The target is the bacterial ATP-dependent Clp protease adapter protein ClpS: MHGSKQLSQHDWDSDSDVVTEKKTRLKKPRLFKVIFHNDNYTTMEFVVQILEQVFHKSPAESAQIMLRVHNHGSGVAGIYPREVAETKLETTIALARREGHPLMVTMEPE

The starting antibody Fv has a heavy chain (HC) and a light chain (LC), each numbered sequentially: VH: EVKLVESGGGLVKPGGSLKLSCAASGFSLSSYLISWVRQTADKRLEWVASIRNEEFIFYSGSVKGRFTISRDIARNILYLQMSSLRSEDTAMYYCARINSTLFAMEYWGQGTLVTVSA VL: DVVVTQTPLSLPVSLGDQASISCRSSQSLLSDDSLYLLEWYLQKPGQSPKLLIYKGSNRASGVPDRFSGSGSGTDFTLKISRVEAEDLGVYYCFQVSPRTDTFGGGTKLEIK

This is the structural model for those sequences.
Amino acid sequence: MHGSKQLSQHDWDSDSDVVTEKKTRLKKPRLFKVIFHNDNYTTMEFVVQILEQVFHKSPAESAQIMLRVHNHGSGVAGIYPREVAETKLETTIALARREGHPLMVTMEPE
Amino acid sequence: EVKLVESGGGLVKPGGSLKLSCAASGFSLSSYLISWVRQTADKRLEWVASIRNEEFIFYSGSVKGRFTISRDIARNILYLQMSSLRSEDTAMYYCARINSTLFAMEYWGQGTLVTVSA
Amino acid sequence: DVVVTQTPLSLPVSLGDQASISCRSSQSLLSDDSLYLLEWYLQKPGQSPKLLIYKGSNRASGVPDRFSGSGSGTDFTLKISRVEAEDLGVYYCFQVSPRTDTFGGGTKLEIK
Repeated sequence: MHGSKQLSQHDWDSDSDVVTEKKTRLKKPRLFKVIFHNDNYTTMEFVVQILEQVFHKSPAESAQIMLRVHNHGSGVAGIYPREVAETKLETTIALARREGHPLMVTMEPE
Repeated sequence: EVKLVESGGGLVKPGGSLKLSCAASGFSLSSYLISWVRQTADKRLEWVASIRNEEFIFYSGSVKGRFTISRDIARNILYLQMSSLRSEDTAMYYCARINSTLFAMEYWGQGTLVTVSA
Repeated sequence: DVVVTQTPLSLPVSLGDQASISCRSSQSLLSDDSLYLLEWYLQKPGQSPKLLIYKGSNRASGVPDRFSGSGSGTDFTLKISRVEAEDLGVYYCFQVSPRTDTFGGGTKLEIK
């Protein structure tokens, strides 16, 4: 596992040194919420399907999140590091377009 | 049984107009996104337009402004009104419906041929 | 705009051969936990296109297990382990993205 102290490819370009290694590894990754927003056209069935297939939620959890979106205007589909959240957001938008749903999906820091 | 049948193709001169129909059975057009896809003589396939409802309509850049997709829900018929036709619009026109479990175009009609020629 | 390139354009085979068709996208296809937004279609002579593979590797109903899809990122492959006469026709890959849906140029599978 690391070194501290600090080095290699990207790290040897500067001088910092040392030490302590792997400082970036010690910091928690920033997490992002992926949020579905309610609209008058996207079906409840589609929302549940996406939560199960893309966000890997159980059937019960998917129904709960879908009802929150419907009843409260929005709901958190999941919380992930930035790259994963972006991928799930983009996948959801692509599938919504594929089915003709205007589902609005956003992400924001936790 | 899901079934799609296209009609309305024919020979038309450049600058002319033509309206294609796609009669759907076994499902309601109001419940699915339906697309027009065309195939040119060199066998290339090209997405043309899609509709789910009056608030969700898309066109490819090659036809935007010239083609209008619409539907008659009571008769369960999808339409493609084509105008300002060009020779490059010559193609076999298919309508296709997605399978919502697969997120893929599982259902296709037999196609209707449009020839744009002087 | 996404560009999808299929190779080869023509693939002559003998019956019983393995066939391999490549689909390459100019942008990475969306992939999360093996959910790839890429499909394969076969159009037999005189017929409309028919779905073979969805989500990169899943066979549609009725598609024999000699067809397999694989790949990730920008590169995807359709393999036919033992070509039969009924497999002849033109194969298309189809890429789904947030902005556009794009067909590859097609690969004609034909007898030598």

All structures and outcomes here are computed predictions, and none comes from an experiment.

## Design 1

What happens on changing LC lysine 55 to phenylalanine? The lysine hydrogen-bonds to target Gln53. Computed binding holds steady, so the starting design remains the parent, the best so far. The ring only grazes target Gln53 and Leu95, suggesting that the hydrogen bond is dispensable.

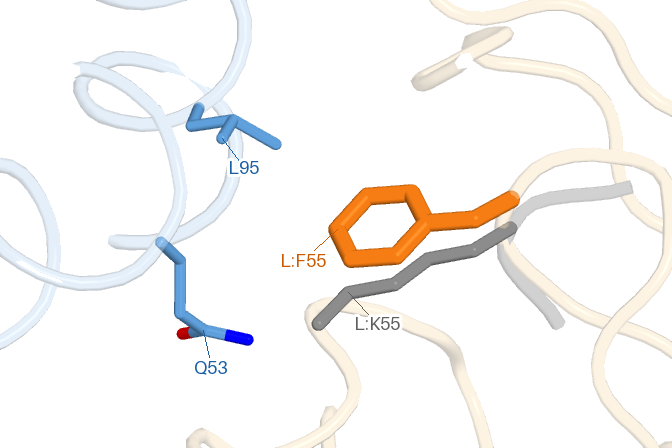
LC lysine 55 to phenylalanine near target Gln53 and Leu95, with the old side chain gray, the new orange and the target blue. Dashes in these pictures mark polar contacts in a single prediction; the text goes by what most predictions agree on, which may be fewer bonds.

## Design 2

What about HC asparagine 53 to glutamate? The asparagine just brushes target Tyr41. Predicted binding is about the same, and the parent stays. Glutamate packs against Tyr41, but LC Asp33 loses target His56 and its salt bridge to Lys88, perhaps canceling the gain.

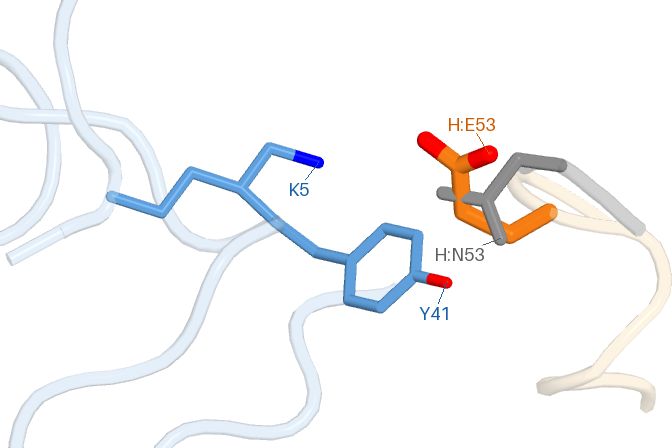
HC asparagine 53 to glutamate, with target Lys5 and Tyr41.

## Design 3

How does HC phenylalanine 58 to glutamine fare? The ring hardly reaches target Arg97. Computed binding goes up, making this the parent. Glutamine packs against Arg97 and hydrogen-bonds to it, and its amide probably suits the charged arginine better. HC Glu54 also gains a hydrogen bond to target Tyr41.

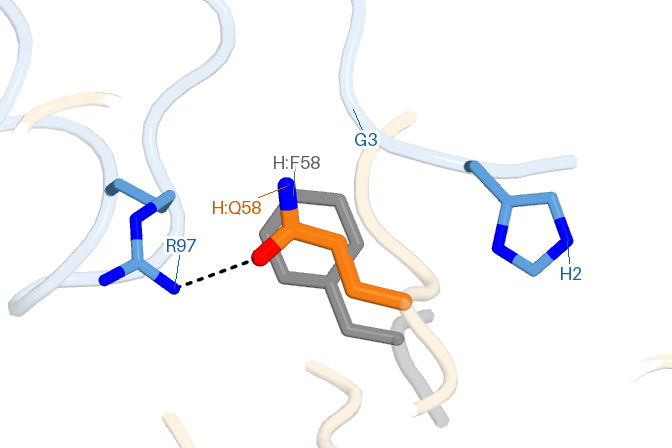
HC phenylalanine 58 to glutamine, with target His2, Gly3 and Arg97.

## Design 4

What does HC leucine 33 to tryptophan do? The leucine rests against target Glu99 and Gly100. The replacement is predicted to weaken binding sharply and is dropped. Tryptophan keeps both contacts and hydrogen-bonds to the backbone of target Arg98, but HC Arg52 loses Gly100, and HC Asn53 and Glu54 lose contacts with target Tyr41. The bulky ring probably displaces their loop.

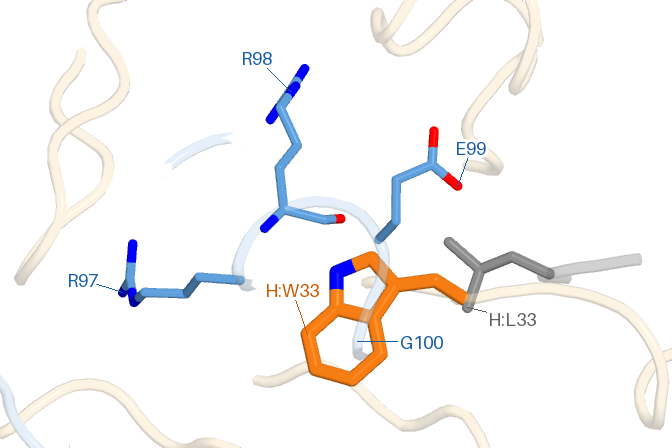
HC leucine 33 to tryptophan, with target Arg97 through Gly100.

## Design 5

What follows from HC glutamine 58 to aspartate? The glutamine packs and hydrogen-bonds with target Arg97. Computed binding hardly moves, so glutamine stays. Aspartate forms a salt bridge with Arg97, suggesting that either a neutral or an acidic oxygen serves here.

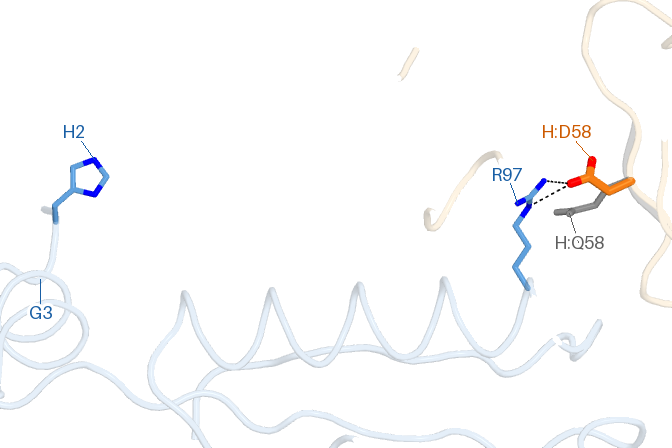
HC glutamine 58 to aspartate, with target His2, Gly3 and Arg97.

## Design 6

How about HC tyrosine 59 to glycine? The tyrosine has no lasting target contact. The design is predicted to bind about as well as the parent, which stands. Glycine makes no steady contact either, so this side chain seems to contribute little.

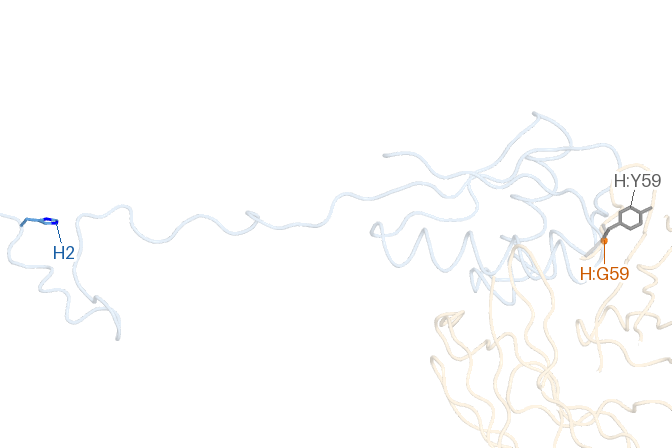
HC tyrosine 59 to glycine, with target His2.

## Design 7

What if HC phenylalanine 56 to aspartate, HC asparagine 99 to arginine and LC threonine 100 to isoleucine come together? On the target, the phenylalanine lies against Arg97 and Gly100, the asparagine skims Glu99, and the threonine makes a backbone hydrogen bond with Arg97. Computed binding goes far down, and the parent is kept. No reliable pose emerges. Losing the ring's packing may matter, but no replacement is isolated.

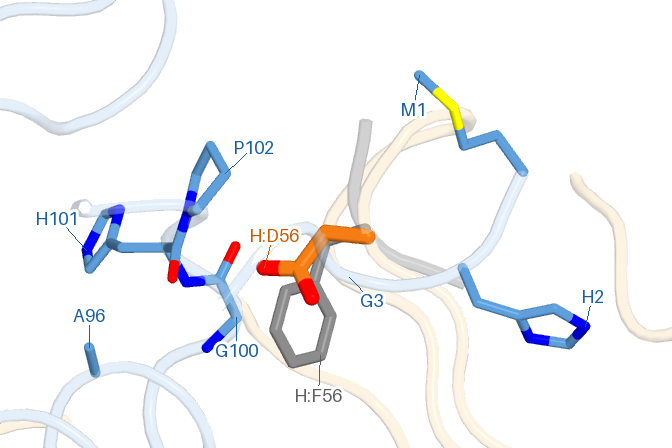
HC phenylalanine 56 to aspartate, laid onto the parent's pose, near target Ala96, Gly100, His101 and Pro102.

## Design 8

What comes of HC tyrosine 59 to serine with LC arginine 99 to histidine? The tyrosine has no steady partner, and the arginine only grazes target Arg97. Predicted binding is essentially unchanged, and neither is kept. Serine stays clear and histidine likewise grazes Arg97, so both positions look peripheral.

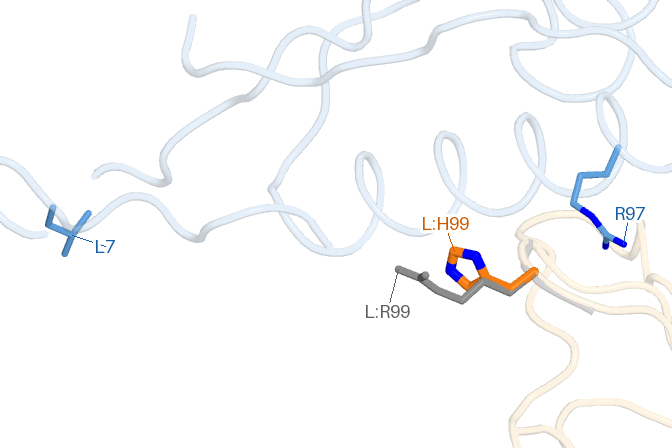
LC arginine 99 to histidine, with target Leu7 and Arg97.

## Design 9

How do HC leucine 33 to valine, glutamine 58 to lysine and threonine 101 to serine combine? The leucine contacts target Glu99 and Gly100, the glutamine bonds to Arg97, and the threonine brushes Gln49. The design is predicted to bind much worse and is discarded. Valine loses Gly100, lysine loses the hydrogen bond, and serine remains marginal. A positive charge beside target Arg97 and Arg98 may be unwelcome, though the causes cannot be separated.

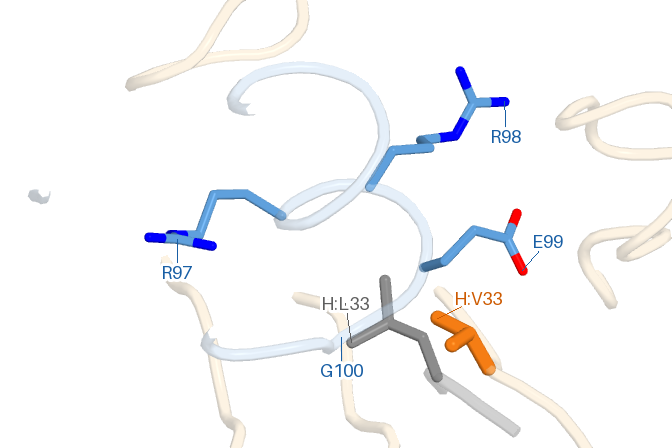
HC leucine 33 to valine, with target Arg97 through Gly100.

## Design 10

What about HC phenylalanine 56 to leucine, HC phenylalanine 103 to aspartate and LC aspartate 101 to tryptophan? HC Phe56 contacts target Arg97 and Gly100, HC Phe103 sits against target Phe46, Gln49, Leu95 and Glu99, and LC Asp101 salt-bridges to target Arg97. Computed binding goes down steeply, leaving the parent in place. The pose is too uncertain to read. Putting a charge on a largely hydrophobic patch and removing a salt bridge are both plausible costs.

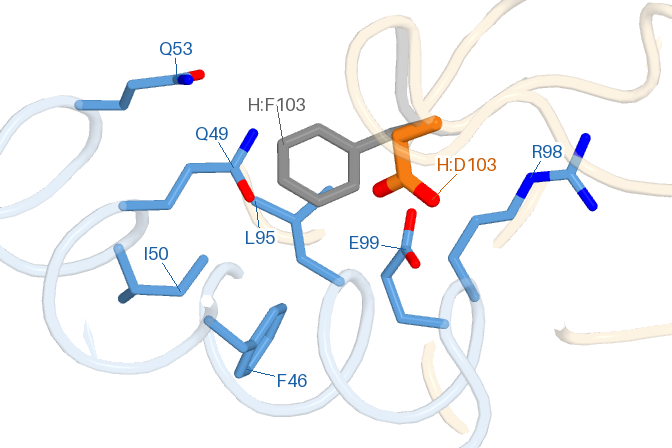
HC phenylalanine 103 to aspartate, laid onto the parent's pose, near target Phe46, Gln49, Leu95 and Glu99.

## Design 11

What results from HC glutamate 55 to arginine with LC tyrosine 36 to leucine? The glutamate leans on target Tyr41, while the tyrosine has no steady contact. The pair is predicted to strengthen binding, and this design becomes the parent. Arginine spans target Tyr41 and Pro102, and leucine lightly meets Val54, Thr91 and Leu95. Added packing from either could be responsible.

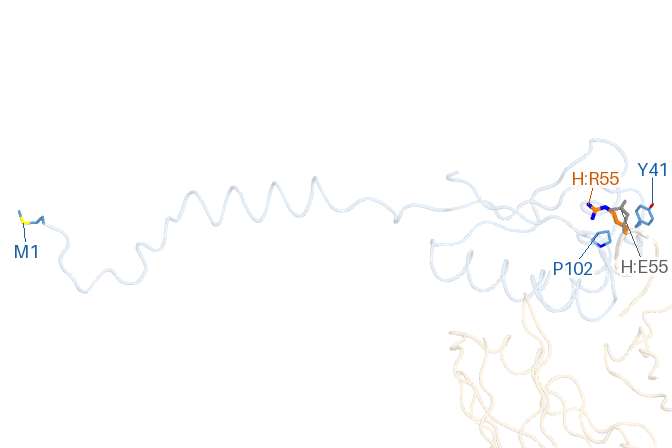
HC glutamate 55 to arginine, with target Met1, Tyr41 and Pro102.

## Design 12

How do HC arginine 52 to lysine, HC phenylalanine 103 to leucine and LC aspartate 32 to glutamate fare? The arginine bonds to target Glu99 and His101, the phenylalanine covers the patch around target Phe46 and Leu95, and the aspartate has no steady partner. Computed binding stays level, and the parent remains. Lysine keeps a hydrogen bond to Glu99's backbone but loses the salt bridge and His101. Leucine covers less, while glutamate salt-bridges to target Lys88, so gains and losses may balance.

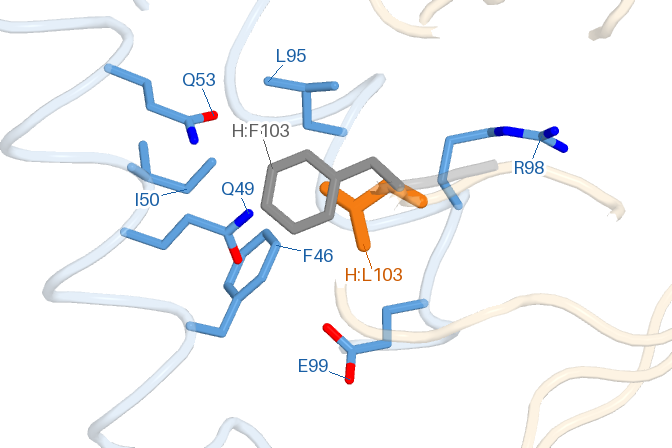
HC phenylalanine 103 to leucine, with target Phe46, Gln49, Ile50 and Leu95.

## Design 13

What if HC phenylalanine 103 to leucine and LC aspartate 32 to glutamate come instead with LC leucine 35 to lysine? The ring covers the same patch, and neither LC residue steadily touches the target. This design is predicted to bind better and becomes the parent. Leucine packs against target Phe46, Leu95, Arg98 and Glu99, and glutamate again pairs with Lys88. The advantage over design 12 could come from retaining HC Arg52 or from LC Lys35, although that lysine makes no steady contact.

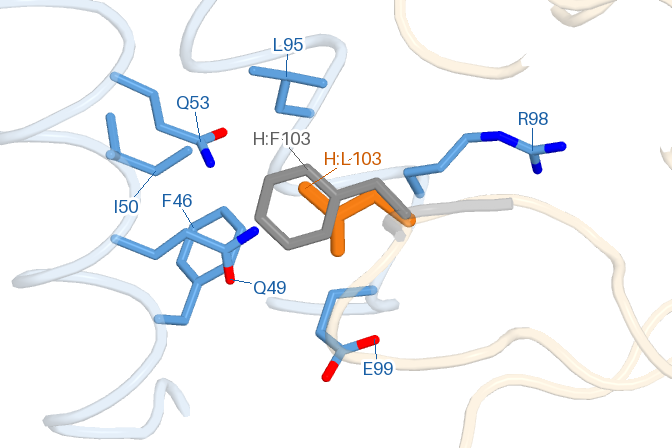
HC phenylalanine 103 to leucine, with target Phe46, Leu95, Arg98 and Glu99.

## Design 14

What do HC glutamine 58 to leucine and LC serine 97 to threonine do? Both old residues hydrogen-bond with target Arg97, the serine by way of backbone. Computed binding goes down, and the pair is dropped. Leucine loses contact and threonine merely skims target Ala94, so the missing bonds to Arg97 are a likely cause.

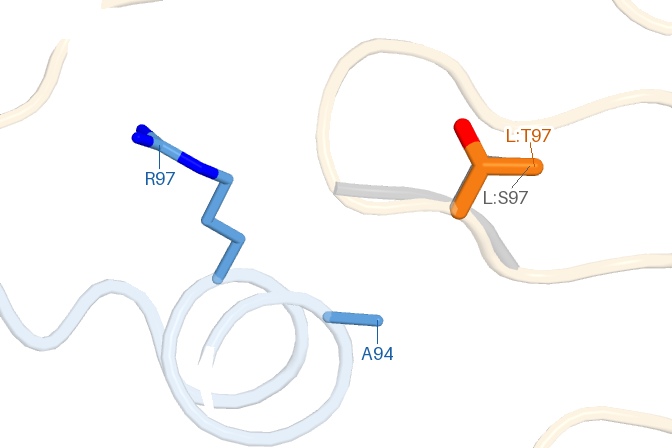
LC serine 97 to threonine, with target Ala94 and Arg97.

## Design 15

How about HC glutamate 54 to serine, HC phenylalanine 56 to tryptophan and LC lysine 55 to serine? On the target, the glutamate hydrogen-bonds to Tyr41, the ring contacts Arg97, Gly100 and His101, and the lysine bonds to Gln53. The set is predicted to weaken binding greatly and is not kept. No dependable pose results. Since design 1 tolerates losing the lysine's bond, suspicion falls more on the HC replacements.

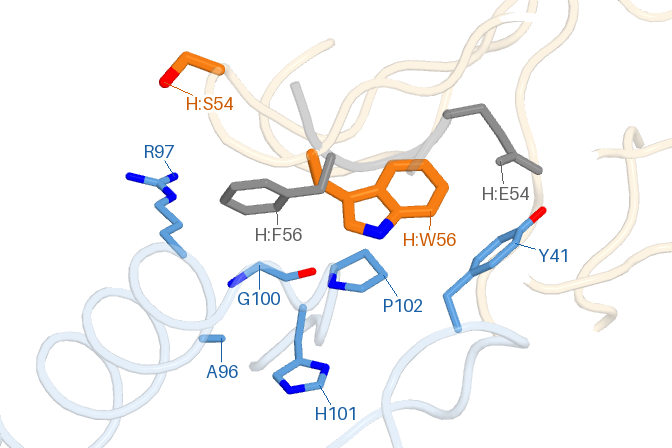
HC phenylalanine 56 to tryptophan and glutamate 54 to serine, laid onto the parent's pose, with target Tyr41, Arg97, Gly100 and His101.

## Design 16

What comes of HC arginine 52 to lysine, LC leucine 29 to phenylalanine and LC aspartate 33 to leucine? On the target, the arginine bonds to Glu99, the leucine touches Thr87 and Glu90, and the aspartate contacts Thr87 and Thr91 and salt-bridges to Lys88. Computed binding goes up, giving a new parent. Lysine keeps the bond to Glu99's backbone. Phenylalanine lies along target Glu90, Thr91 and Ala94, the new leucine meets Val54 and Thr91, and LC Leu30 gains packing nearby. This hydrophobic cover may outweigh the lost salt bridges, though no replacement earns the credit alone.

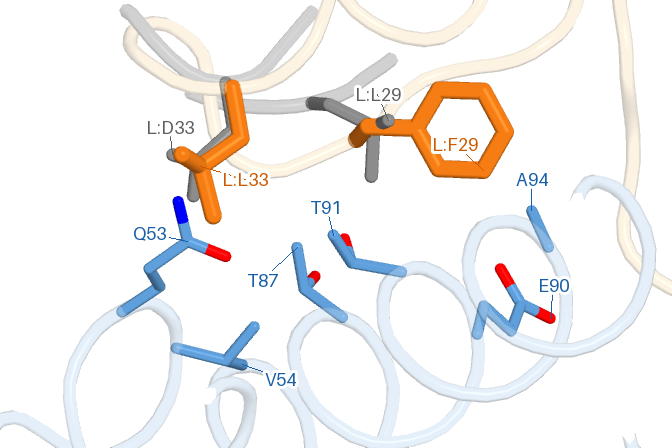
LC aspartate 33 to leucine and leucine 29 to phenylalanine, with the parent laid onto the new pose, near target Val54, Glu90, Thr91 and Ala94.

## Design 17

What follows from HC lysine 52 to arginine, asparagine 53 to methionine and alanine 104 to glutamine? The lysine bonds to the backbone of target Glu99, the asparagine rests on Tyr41, and the alanine brushes Arg98. The design is predicted to bind far worse, so the parent stands. Arginine bonds to target Gly100's backbone instead, and glutamine makes no steady contact. Methionine still meets Tyr41, but HC Glu54 loses its hydrogen bond there and HC Arg55 its packing. Earlier parents tolerate arginine, so the other replacements may be what unsettles this loop.

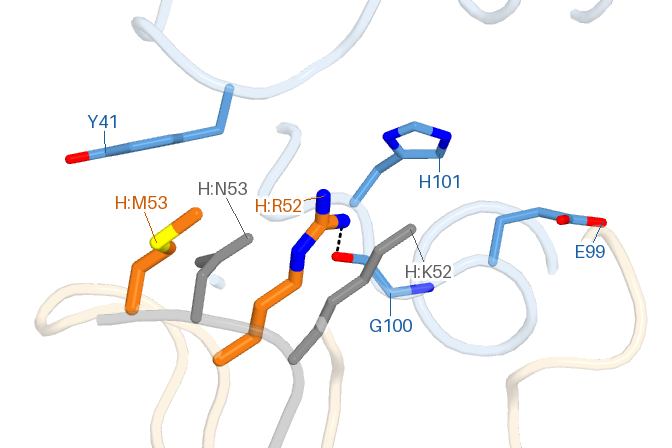
HC lysine 52 to arginine and asparagine 53 to methionine, with target Tyr41, Glu99, Gly100 and His101.

## The resulting design

Design 16 is the best overall, predicted to bind far better than the start: VH: EVKLVESGGGLVKPGGSLKLSCAASGFSLSSYLISWVRQTADKRLEWVASIKNERFIQYSGSVKGRFTISRDIARNILYLQMSSLRSEDTAMYYCARINSTLLAMEYWGQGTLVTVSA VL: DVVVTQTPLSLPVSLGDQASISCRSSQSFLSELSKLLLEWYLQKPGQSPKLLIYKGSNRASGVPDRFSGSGSGTDFTLKISRVEAEDLGVYYCFQVSPRTDTFGGGTKLEIK

It carries the new HC Lys52, Arg55, Gln58 and Leu103, and LC Phe29, Glu32, Leu33, Lys35 and Leu36.

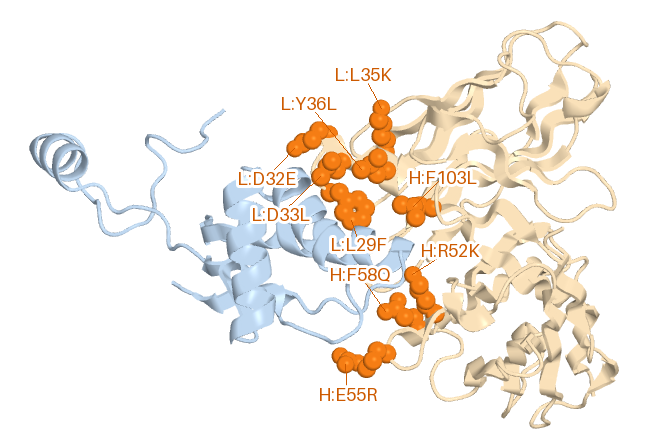
The final complex, with the target pale blue, the binder pale orange and side chains differing from the start as orange spheres.

What does ClpS want from a binder? The predictions favor oxygen-bearing partners for its arginines: glutamine or aspartate at HC 58 and LC Asp101 for target Arg97, and LC Glu39 for target Arg98. They favor hydrophobic side chains at LC 29, 30, 33, 36 and 37 over target Val54 and the helix from Thr87 to Leu95, and leucine or phenylalanine at HC 103. HC 52 suits a long basic residue bonding to the backbone of target Glu99, with HC 53 to 55 gathered around target Tyr41.

They favor keeping HC Leu33 and avoiding tryptophan there. More tentatively, since these replacements come only in combinations, they argue against replacing HC Phe56, against lysine or leucine at HC 58, and against aspartate at HC 103.